# Editing a minibinder along the edge of a thioesterase

An exposed β-strand poses a particular chemical problem. Its backbone offers hydrogen bonds to almost any strand that lines up beside it, so recognition depends on the surrounding side chains. On this target, a thioesterase/thiol ester dehydrase-isomerase from leotiomyceta, the strand and a neighbouring helix mix charged groups with hydrophobic ones, and a binder has to accommodate both.

Target sequence: MKGHVNNVTYVRYAETARVNWTRNIGTHIDPANKKEWHSMVGSTGIGLILKSIKVDYKFPMTSPDKITVYQKLIPDPSGHLSSQSAFRLEVMILSEARQRPSARCFEDIVLYDYKKNRKTVDVPPFVMNQFKVMWEQQEKEAERWQQTITDIENRVRTLELESWDRTDAVEDNGSA

Starting minibinder, 73 residues: MKLPNVRLVIKEPKDPDALQFTLEQEQDPENDENWIVTAYSKHGKKLAAGIQYADGSLETLDAPPGVELEVVN

Predicted structure:
């Protein structure tokens, strides 16, 4: 039997996506603040802390596989999260071998001042400016995103019912 | 900051829905060095609960036979 990807590996995939997303903002989107963005992934000064994560496991992946990670910044139009120096990400981890999401993650993230050893007062302006741009872009694509999730979830449910006879279900065979 | 590293193990799943579950891991509001771990079925039923301490050790507070929480190293 092929080895299953360890459930904890999905959390590591989500972390890698978050780190890359943050660095890419500094490199390609907001280069005027590149040092600040890149510093946040290095945890020097102001950085990102995962306060909680909820993972909905859809099916166990088997190695070898390639993954694609889709990430969405959850809107905060009231500013409630940002006033608490927080934001949320929704992450979908797609198995390329199965062409299906294997997990969805919901992350609560706070901005933390490592020099002061406490969360920041609010989301810094250079970060909030980019979040507002991302929210506008995501709002334009919201219907497509929701339809994509719905289509994938419906397809995954059908395929899981067809593949239930296999005896290699959620049992972990070790690290990938 | 430590990443969550606990998994849910279901030893003999009885139907396809057992392949789907939710695992929540959040900082303990009374001690931010600890993680509170909760597992739910696809339908929202609590399957397991535990607390992971700062040293990485896991105390399982609740789990029925055939369901375990495990630390992954």
């Amino acid at each position: 039997m092929k080895g299953h990807v360890n459930n904890v590996t999905y959390v590591r995939y989500a972390e890698t996506a978050r780190v890359n997303w943050t660095r890419n903002i500094g490199t390609h989107i907001d280069p005027a603040n590149k040092k600040e963005w890149h510093s946040m992934v290095g945890s020097t000064g102001i950085g990102l802390i995962l306060k909680s994560i909820k993972v909905d496991y859809k099916f166990p992946m088997t190695s070898p596989d390639k993954i694609t990670v889709y990430q969405k910044l959850i809107p905060d139009p009231s500013g409630h999260l940002s006033s608490q120096s927080a934001f949320r990400l929704e992450v979908m981890i797609l198995s390329e071998a199965r062409q299906r999401p294997s997990a969805r993650c919901f992350e609560d993230i706070v901005l933390y001042d490592y020099k002061k050893n406490r969360k920041t007062v609010d989301v810094p302006p250079f970060v909030m400016n980019q979040f507002k741009v991302m929210w506008e872009q995501q709002e334009k694509e919201a219907e497509r995103w929701q339809q994509t999730i719905t289509d994938i979830e419906n397809r995954v449910r059908t395929l899981e019912l067809e593949s239930w006879d296999r005896t290699d279900a959620v049992e972990d065979n070790g690290s990938a | 900051m430590k990443l969550p590293n606990v998994r849910l193990v279901i030893k003999e799943p009885k139907d396809p829905d057992a392949l789907q579950f939710t695992l929540e891991q959040e900082q303990d509001p009374e001690n931010d060095e600890n993680w509170i771990v909760t597992a739910y079925s696809k339908h929202g039923k609590k399957l397991a609960a535990g607390i992971q301490y700062a040293d990485g050790s896991l105390e399982t507070l609740d789990a029925p036979p055939g369901v375990e929480l495990e630390v992954v190293n």

Nothing here is measured in a lab: structures and outcomes alike are computed predictions.

The binder's second strand pairs with the target backbone at Lys51, Ile53, Val55 and Tyr57, while its N-terminal loop lies against the helix. Each step edits the parent, the best design so far, and is compared with it.

## Step 1: Glutamine 27 to arginine

Binder Gln27, on the pairing strand, rests against target Lys51 and shares a backbone hydrogen bond with it. With arginine here, the modelled interface improves greatly, and the variant becomes the parent.

Arg27 keeps both interactions, reaches target Ile49 and hydrogen-bonds to the backbone of Leu50. Its longer side chain, tipped with hydrogen-bond donors, probably helps fasten this end of the strand.

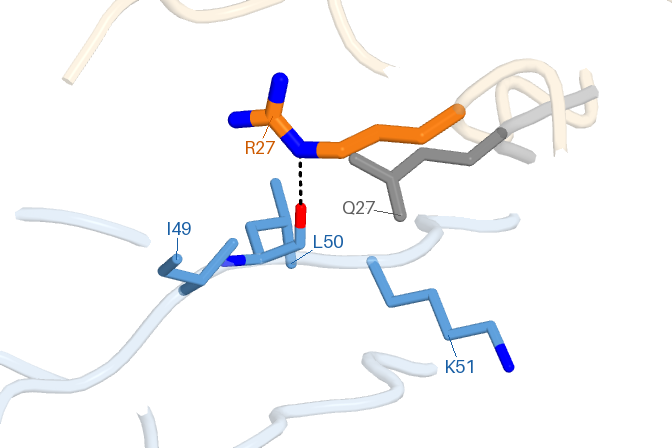
Glutamine 27 (gray) to arginine (orange), with target Ile49, Leu50 and Lys51 in blue. Here and below, any dashes link polar atoms that lie close in one sampled model; some don't hold up in repeat predictions, and the text doesn't count them.

## Step 2: Asparagine 5 to aspartate

In the binder's N-terminal loop, Asn5 sits against Val8 of the target helix. The modelled interface deteriorates with aspartate, so the parent stays.

Asp5 only grazes target Val8 and Arg12, and binder Trp35 loses contact with target Lys51. A charged carboxylate may suit the hydrophobic valine less well than a neutral amide does.

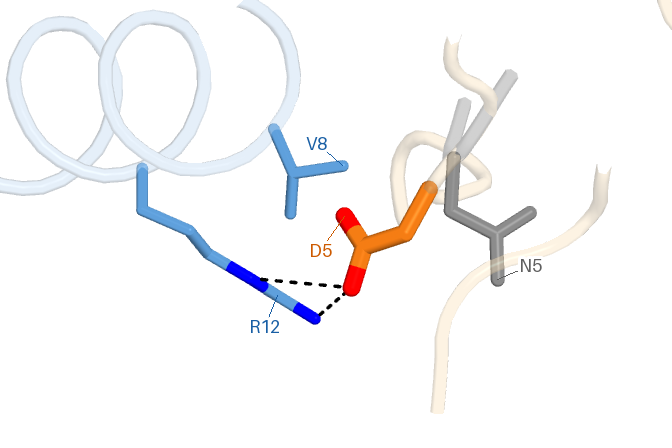
Asparagine 5 to aspartate, beside target Val8 and Arg12.

## Step 3: Methionine 1 to tryptophan, asparagine 5 to phenylalanine, aspartate 15 to glutamate

These edits all fall in binder loops. Met1 touches target Ile49, Asn5 touches Val8, and Asp15 just brushes Trp164. The modelled interface deteriorates sharply.

Phe5 lies across target Val8, Val11 and Arg12, but Trp1 and Glu15 find no lasting partner. Binder Leu3 also leaves target Glu15, and binder Val72 leaves target Asn6. The bulky ring may displace its neighbours, although no single edit can be blamed.

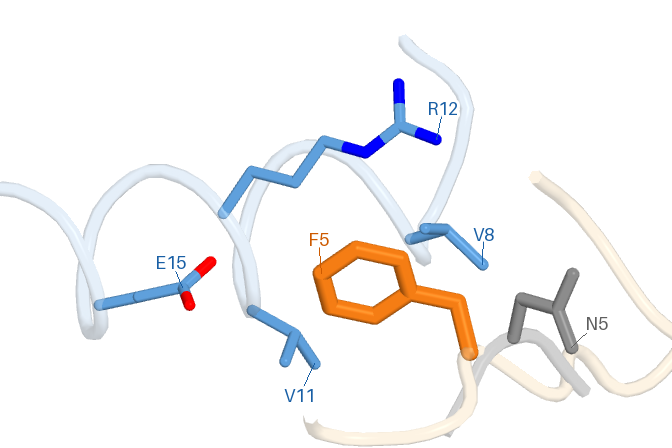
Asparagine 5 to phenylalanine, with target Val8, Val11, Arg12 and Glu15.

## Step 4: Proline 4 to tryptophan, arginine 7 to tyrosine, proline 13 to serine

Binder Pro4 lightly touches target Val8, Val11 and Ile53. Arg7, on the first strand, meets target Asn6, while loop residue Pro13 has no stable contact. Together the edits make the modelled interface deteriorate severely.

The binder can no longer be placed reliably. Removing two prolines may loosen its loops, or the added aromatic rings may not fit.

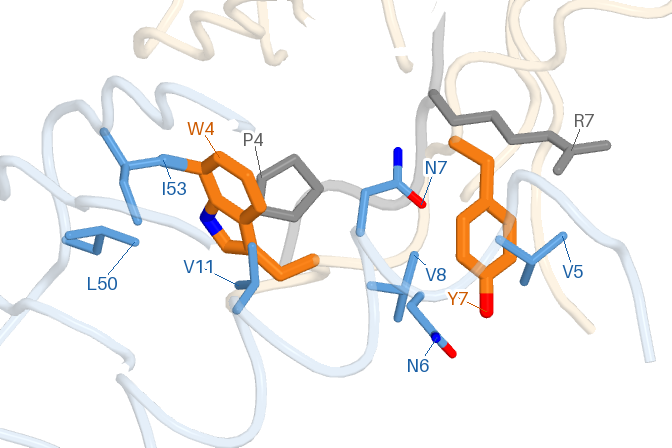
Proline 4 to tryptophan and arginine 7 to tyrosine, near target Asn6, Val8, Val11 and Ile53.

## Step 5: Glutamate 24 to aspartate

Binder Glu24 lies against target Lys54, across the paired strands. Aspartate keeps the charge and is one methylene shorter. The modelled interface deteriorates greatly, leaving the binding position uncertain.

Charge alone is apparently insufficient. Glutamate's reach may matter, as may aspartate's lower tendency to form β-strands.

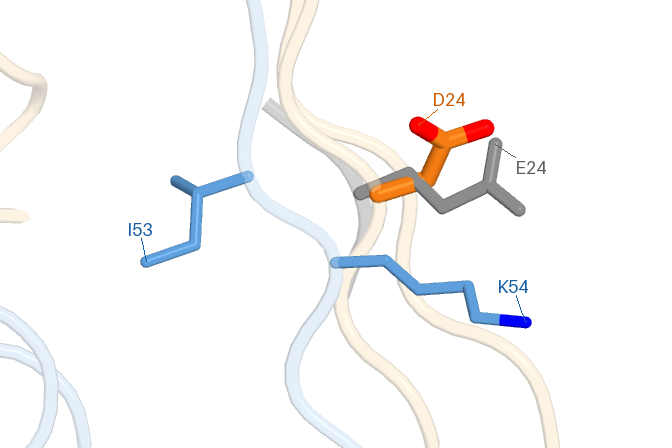
Glutamate 24 to aspartate, overlaid on the parent's pose beside target Ile53 and Lys54.

## Step 6: Glutamate 26 to histidine

Farther along the binder strand, Glu26 touches target Ser52. Histidine leaves the modelled interface essentially unchanged, and the parent is retained.

His26 still meets Ser52, though binder Arg27 loses target Ile49. This position seems not to need a negative charge.

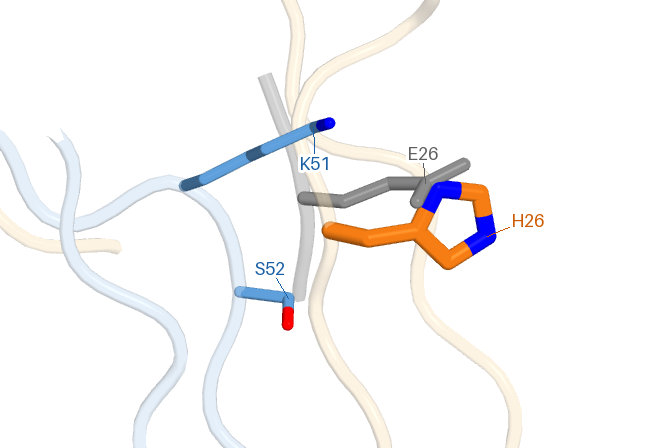
Glutamate 26 to histidine, with target Lys51 and Ser52.

## Step 7: Arginine 7 to glutamate, phenylalanine 21 to arginine, glutamate 24 to aspartate

Binder Arg7 contacts target Asn6, and Glu24 contacts target Lys54. Binder Phe21 both leans on target Tyr57 and pairs with its backbone. The modelled interface deteriorates heavily, and no dependable arrangement emerges.

Aspartate 24 is damaging alone and could account for this, so the cost of losing the ring or reversing the charge at position 7 is unknown.

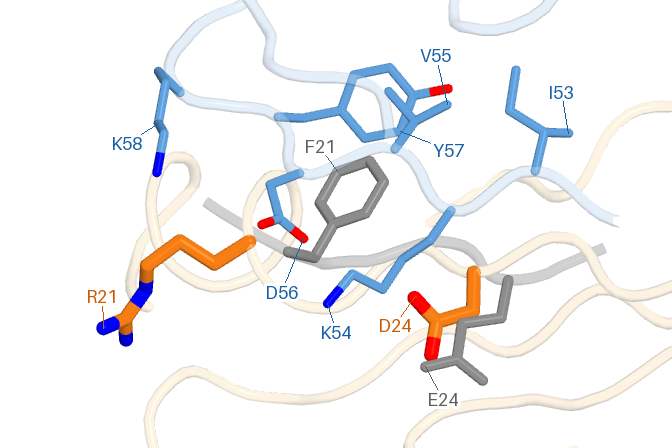
Phenylalanine 21 to arginine and glutamate 24 to aspartate, overlaid on the parent's pose along target Ile53 to Lys58.

## Step 8: Arginine 27 to glycine

Binder Arg27 engages target Ile49, Leu50 and Lys51. When glycine replaces it, the modelled interface deteriorates steeply, and the binder has no clear placement.

Glycine can still form backbone hydrogen bonds, so the likely causes are the missing side chain and a more flexible strand.

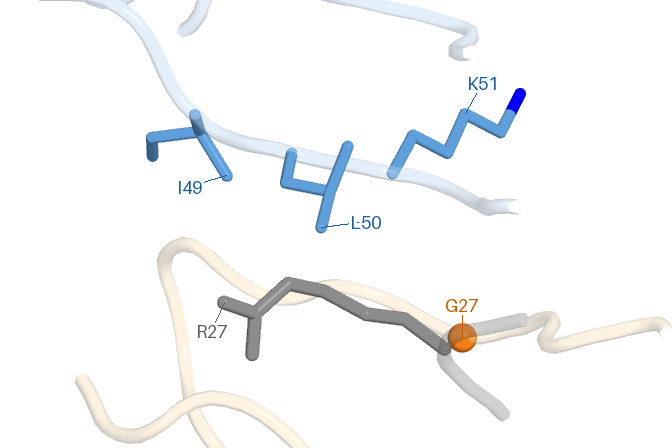
Arginine 27 to glycine, overlaid on the parent's pose near target Ile49, Leu50 and Lys51.

## Step 9: Leucine 3 to arginine

Binder Leu3 nestles against Val11 and Glu15 of the target helix. Arginine brings a large deterioration in the modelled interface.

There is no trustworthy pose to inspect. Although arginine could in principle pair with Glu15, the spot beside Val11 probably favors a compact hydrophobic group.

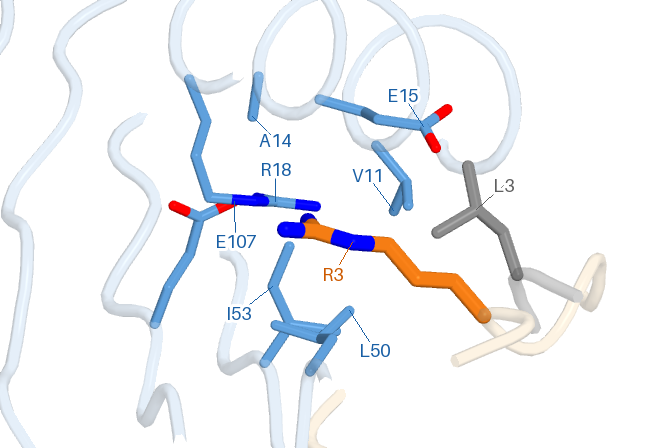
Leucine 3 to arginine, overlaid on the parent's pose among target Val11, Glu15, Arg18, Leu50 and Ile53.

## Step 10: Glutamine 25 to phenylalanine

Binder Gln25 pairs with target Ile53 through the backbone. The modelled interface improves with phenylalanine, and this edit is carried forward.

Phe25 keeps the hydrogen bond and lays its ring against Ile53. Binder Leu23 gains target Tyr57, while binder Arg27 and Val72 lose target Ile49 and Asn6, respectively. Removing a long polar side chain from hydrophobic surroundings may be what helps.

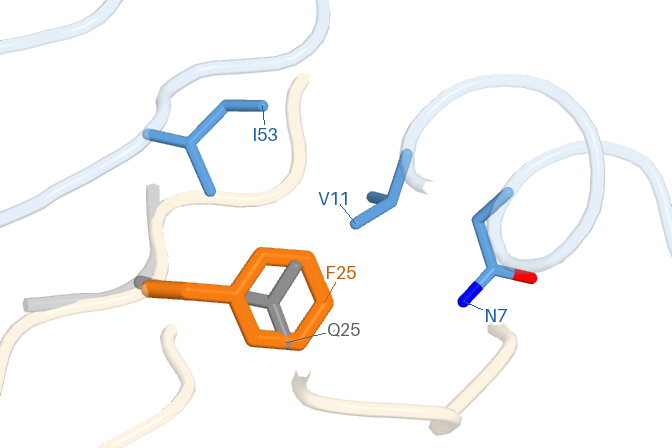
Glutamine 25 to phenylalanine, with target Asn7, Val11 and Ile53.

## Step 11: Phenylalanine 25 to isoleucine

Isoleucine now replaces the binder ring that rests on target Ile53. The modelled interface deteriorates greatly.

Ile25 retains both the packing and the backbone bond, so its own contacts do not explain the result. Binder Trp35 does lose target Lys51, and branching close to the backbone may subtly disturb the fit.

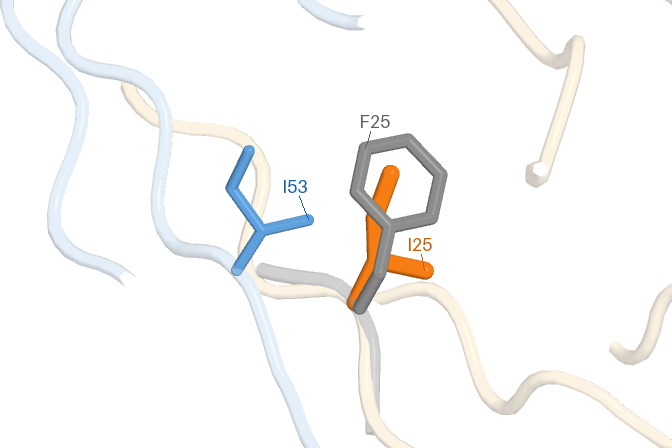
Phenylalanine 25 to isoleucine at target Ile53, with the parent overlaid on the new pose.

## Step 12: Arginine 7 to lysine, glutamate 24 to aspartate, phenylalanine 25 to isoleucine

In this parent, Arg7 skims target Val5 and Asn7, while Glu24 and Phe25 meet target Lys54 and Ile53. The modelled interface deteriorates sharply.

Lys7 hydrogen-bonds to target His4 and Asn7, and binder Leu19 and Phe21 gain target Gly3 and Val5. Ile25 keeps its contacts, but Asp24 scarcely reaches Lys54, and binder Trp35 loses target Lys51. The edits at 24 and 25, each harmful alone, probably outweigh the added contacts.

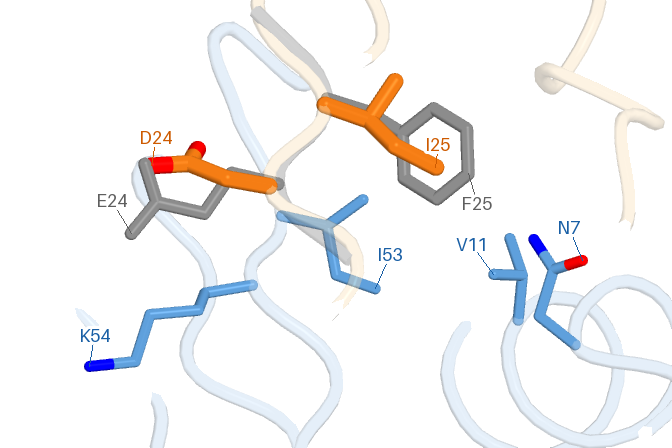
Phenylalanine 25 to isoleucine and glutamate 24 to aspartate, with target Asn7, Val11, Ile53 and Lys54.

## Step 13: Arginine 7 to lysine, histidine 43 to aspartate, proline 64 to glutamate

Binder Arg7 has only glancing contact with target Val5 and Asn7, and loop residues His43 and Pro64 have no consistent target partner. The modelled interface improves, and all three edits enter the parent.

Lys7 settles against target Asn7, and binder Lys2 gains a salt bridge to target Glu15. Asp43 and Glu64 remain off the interface. A better-seated N-terminal segment is a plausible reason, but the credit cannot be assigned to one edit.

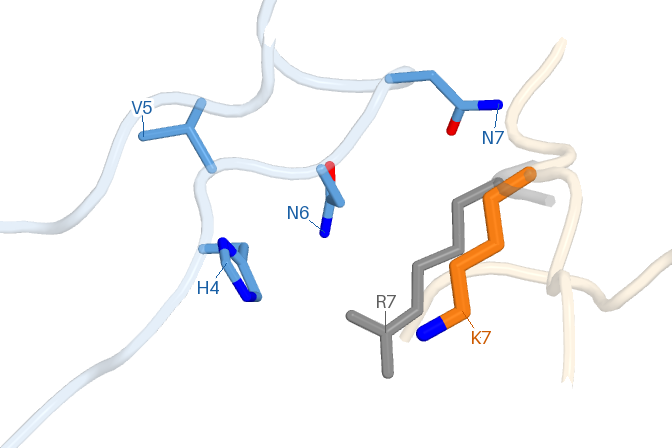
Arginine 7 to lysine, beside target His4, Val5, Asn6 and Asn7.

## Step 14: Phenylalanine 25 to serine

This edit swaps the binder ring on target Ile53 for a small hydroxyl-bearing side chain. The modelled interface holds about steady, and the parent keeps Phe25.

Ser25 preserves only the backbone bond, and binder Val6 loses its hydrogen bond to target Asn7. In this parent, at least, packing from position 25 appears dispensable.

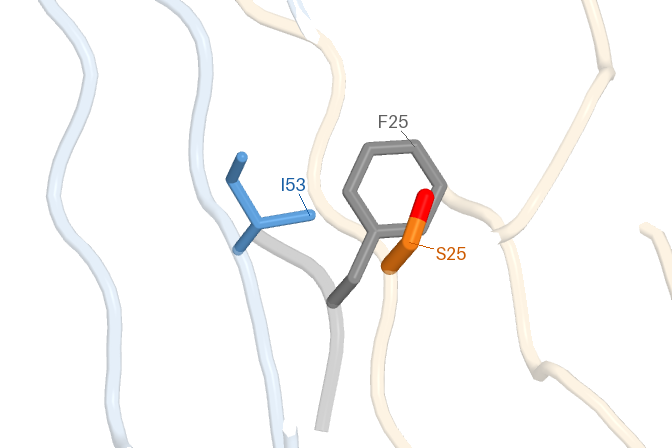
Phenylalanine 25 to serine, next to target Ile53.

## Step 15: Phenylalanine 25 to methionine

Flexible, unbranched methionine takes the place of binder Phe25 against target Ile53. Little changes in the modelled interface, so the parent stands.

Met25 keeps both the packing and the backbone bond. Since methionine and serine are tolerated while isoleucine, in an earlier parent, is not, shape may matter more here than hydrophobicity.

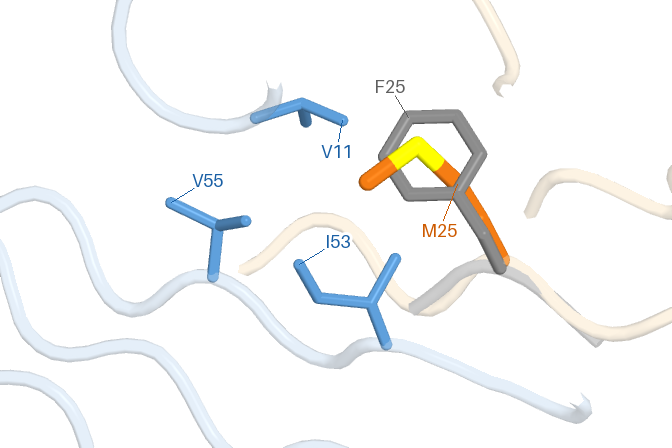
Phenylalanine 25 to methionine, with target Val11, Ile53 and Val55.

## Step 16: Leucine 23 to alanine

Binder Leu23 touches target Asn7 and Tyr57 and pairs with the backbone of Val55. With alanine, the modelled interface deteriorates.

Ala23 keeps only the backbone bond, and the binder shifts, bringing its Leu3 against target Arg12. Leucine probably fills a space between the target's helix and strand that a methyl group cannot.

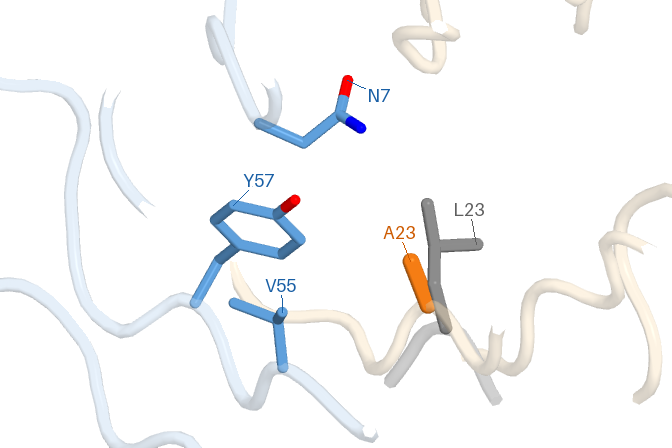
Leucine 23 to alanine, with target Asn7, Val55 and Tyr57.

## The resulting design

The best design overall comes from step 13. It carries arginine 7 to lysine, glutamine 25 to phenylalanine, glutamine 27 to arginine, histidine 43 to aspartate and proline 64 to glutamate. Its interface is confidently predicted and far better than the modelled starting one.

Final sequence: MKLPNVKLVIKEPKDPDALQFTLEFERDPENDENWIVTAYSKDGKKLAAGIQYADGSLETLDAEPGVELEVVN

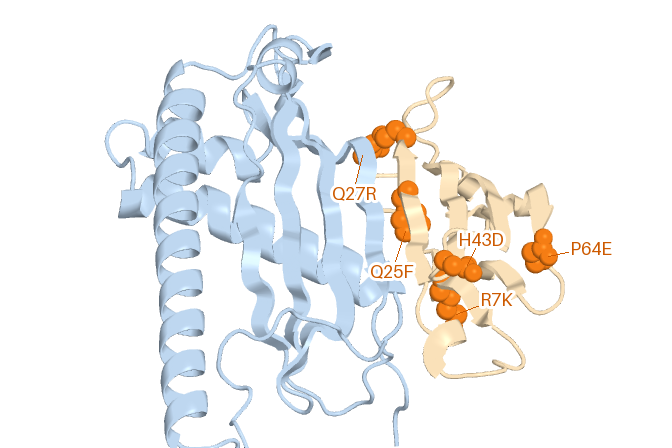
The final complex, with the target pale blue, the binder pale orange and side chains that differ from the start as orange spheres.

## What this target wants from a binder

The predictions favor a strand whose positions 21, 23, 25 and 27 pair with target Tyr57, Val55, Ile53 and Lys51. Along it, they prefer arginine at 27 to reach the target's Leu50 backbone, glutamate at 24 beside target Lys54, and leucine's bulk at 23. Binder Phe21 covers target Tyr57 but is never edited alone. Position 25 accepts phenylalanine, methionine or serine, and 26 takes glutamate or histidine.

Against the helix, the predictions favor hydrophobic Leu3 and neutral Asn5 in the binder, with Lys7 supported only as part of a group. They disfavor arginine at 3, aspartate at 5 or 24, alanine at 23, isoleucine at 25 and glycine at 27. Keeping a residue's charge or hydrophobicity does not by itself preserve predicted binding, because length and shape appear to count too.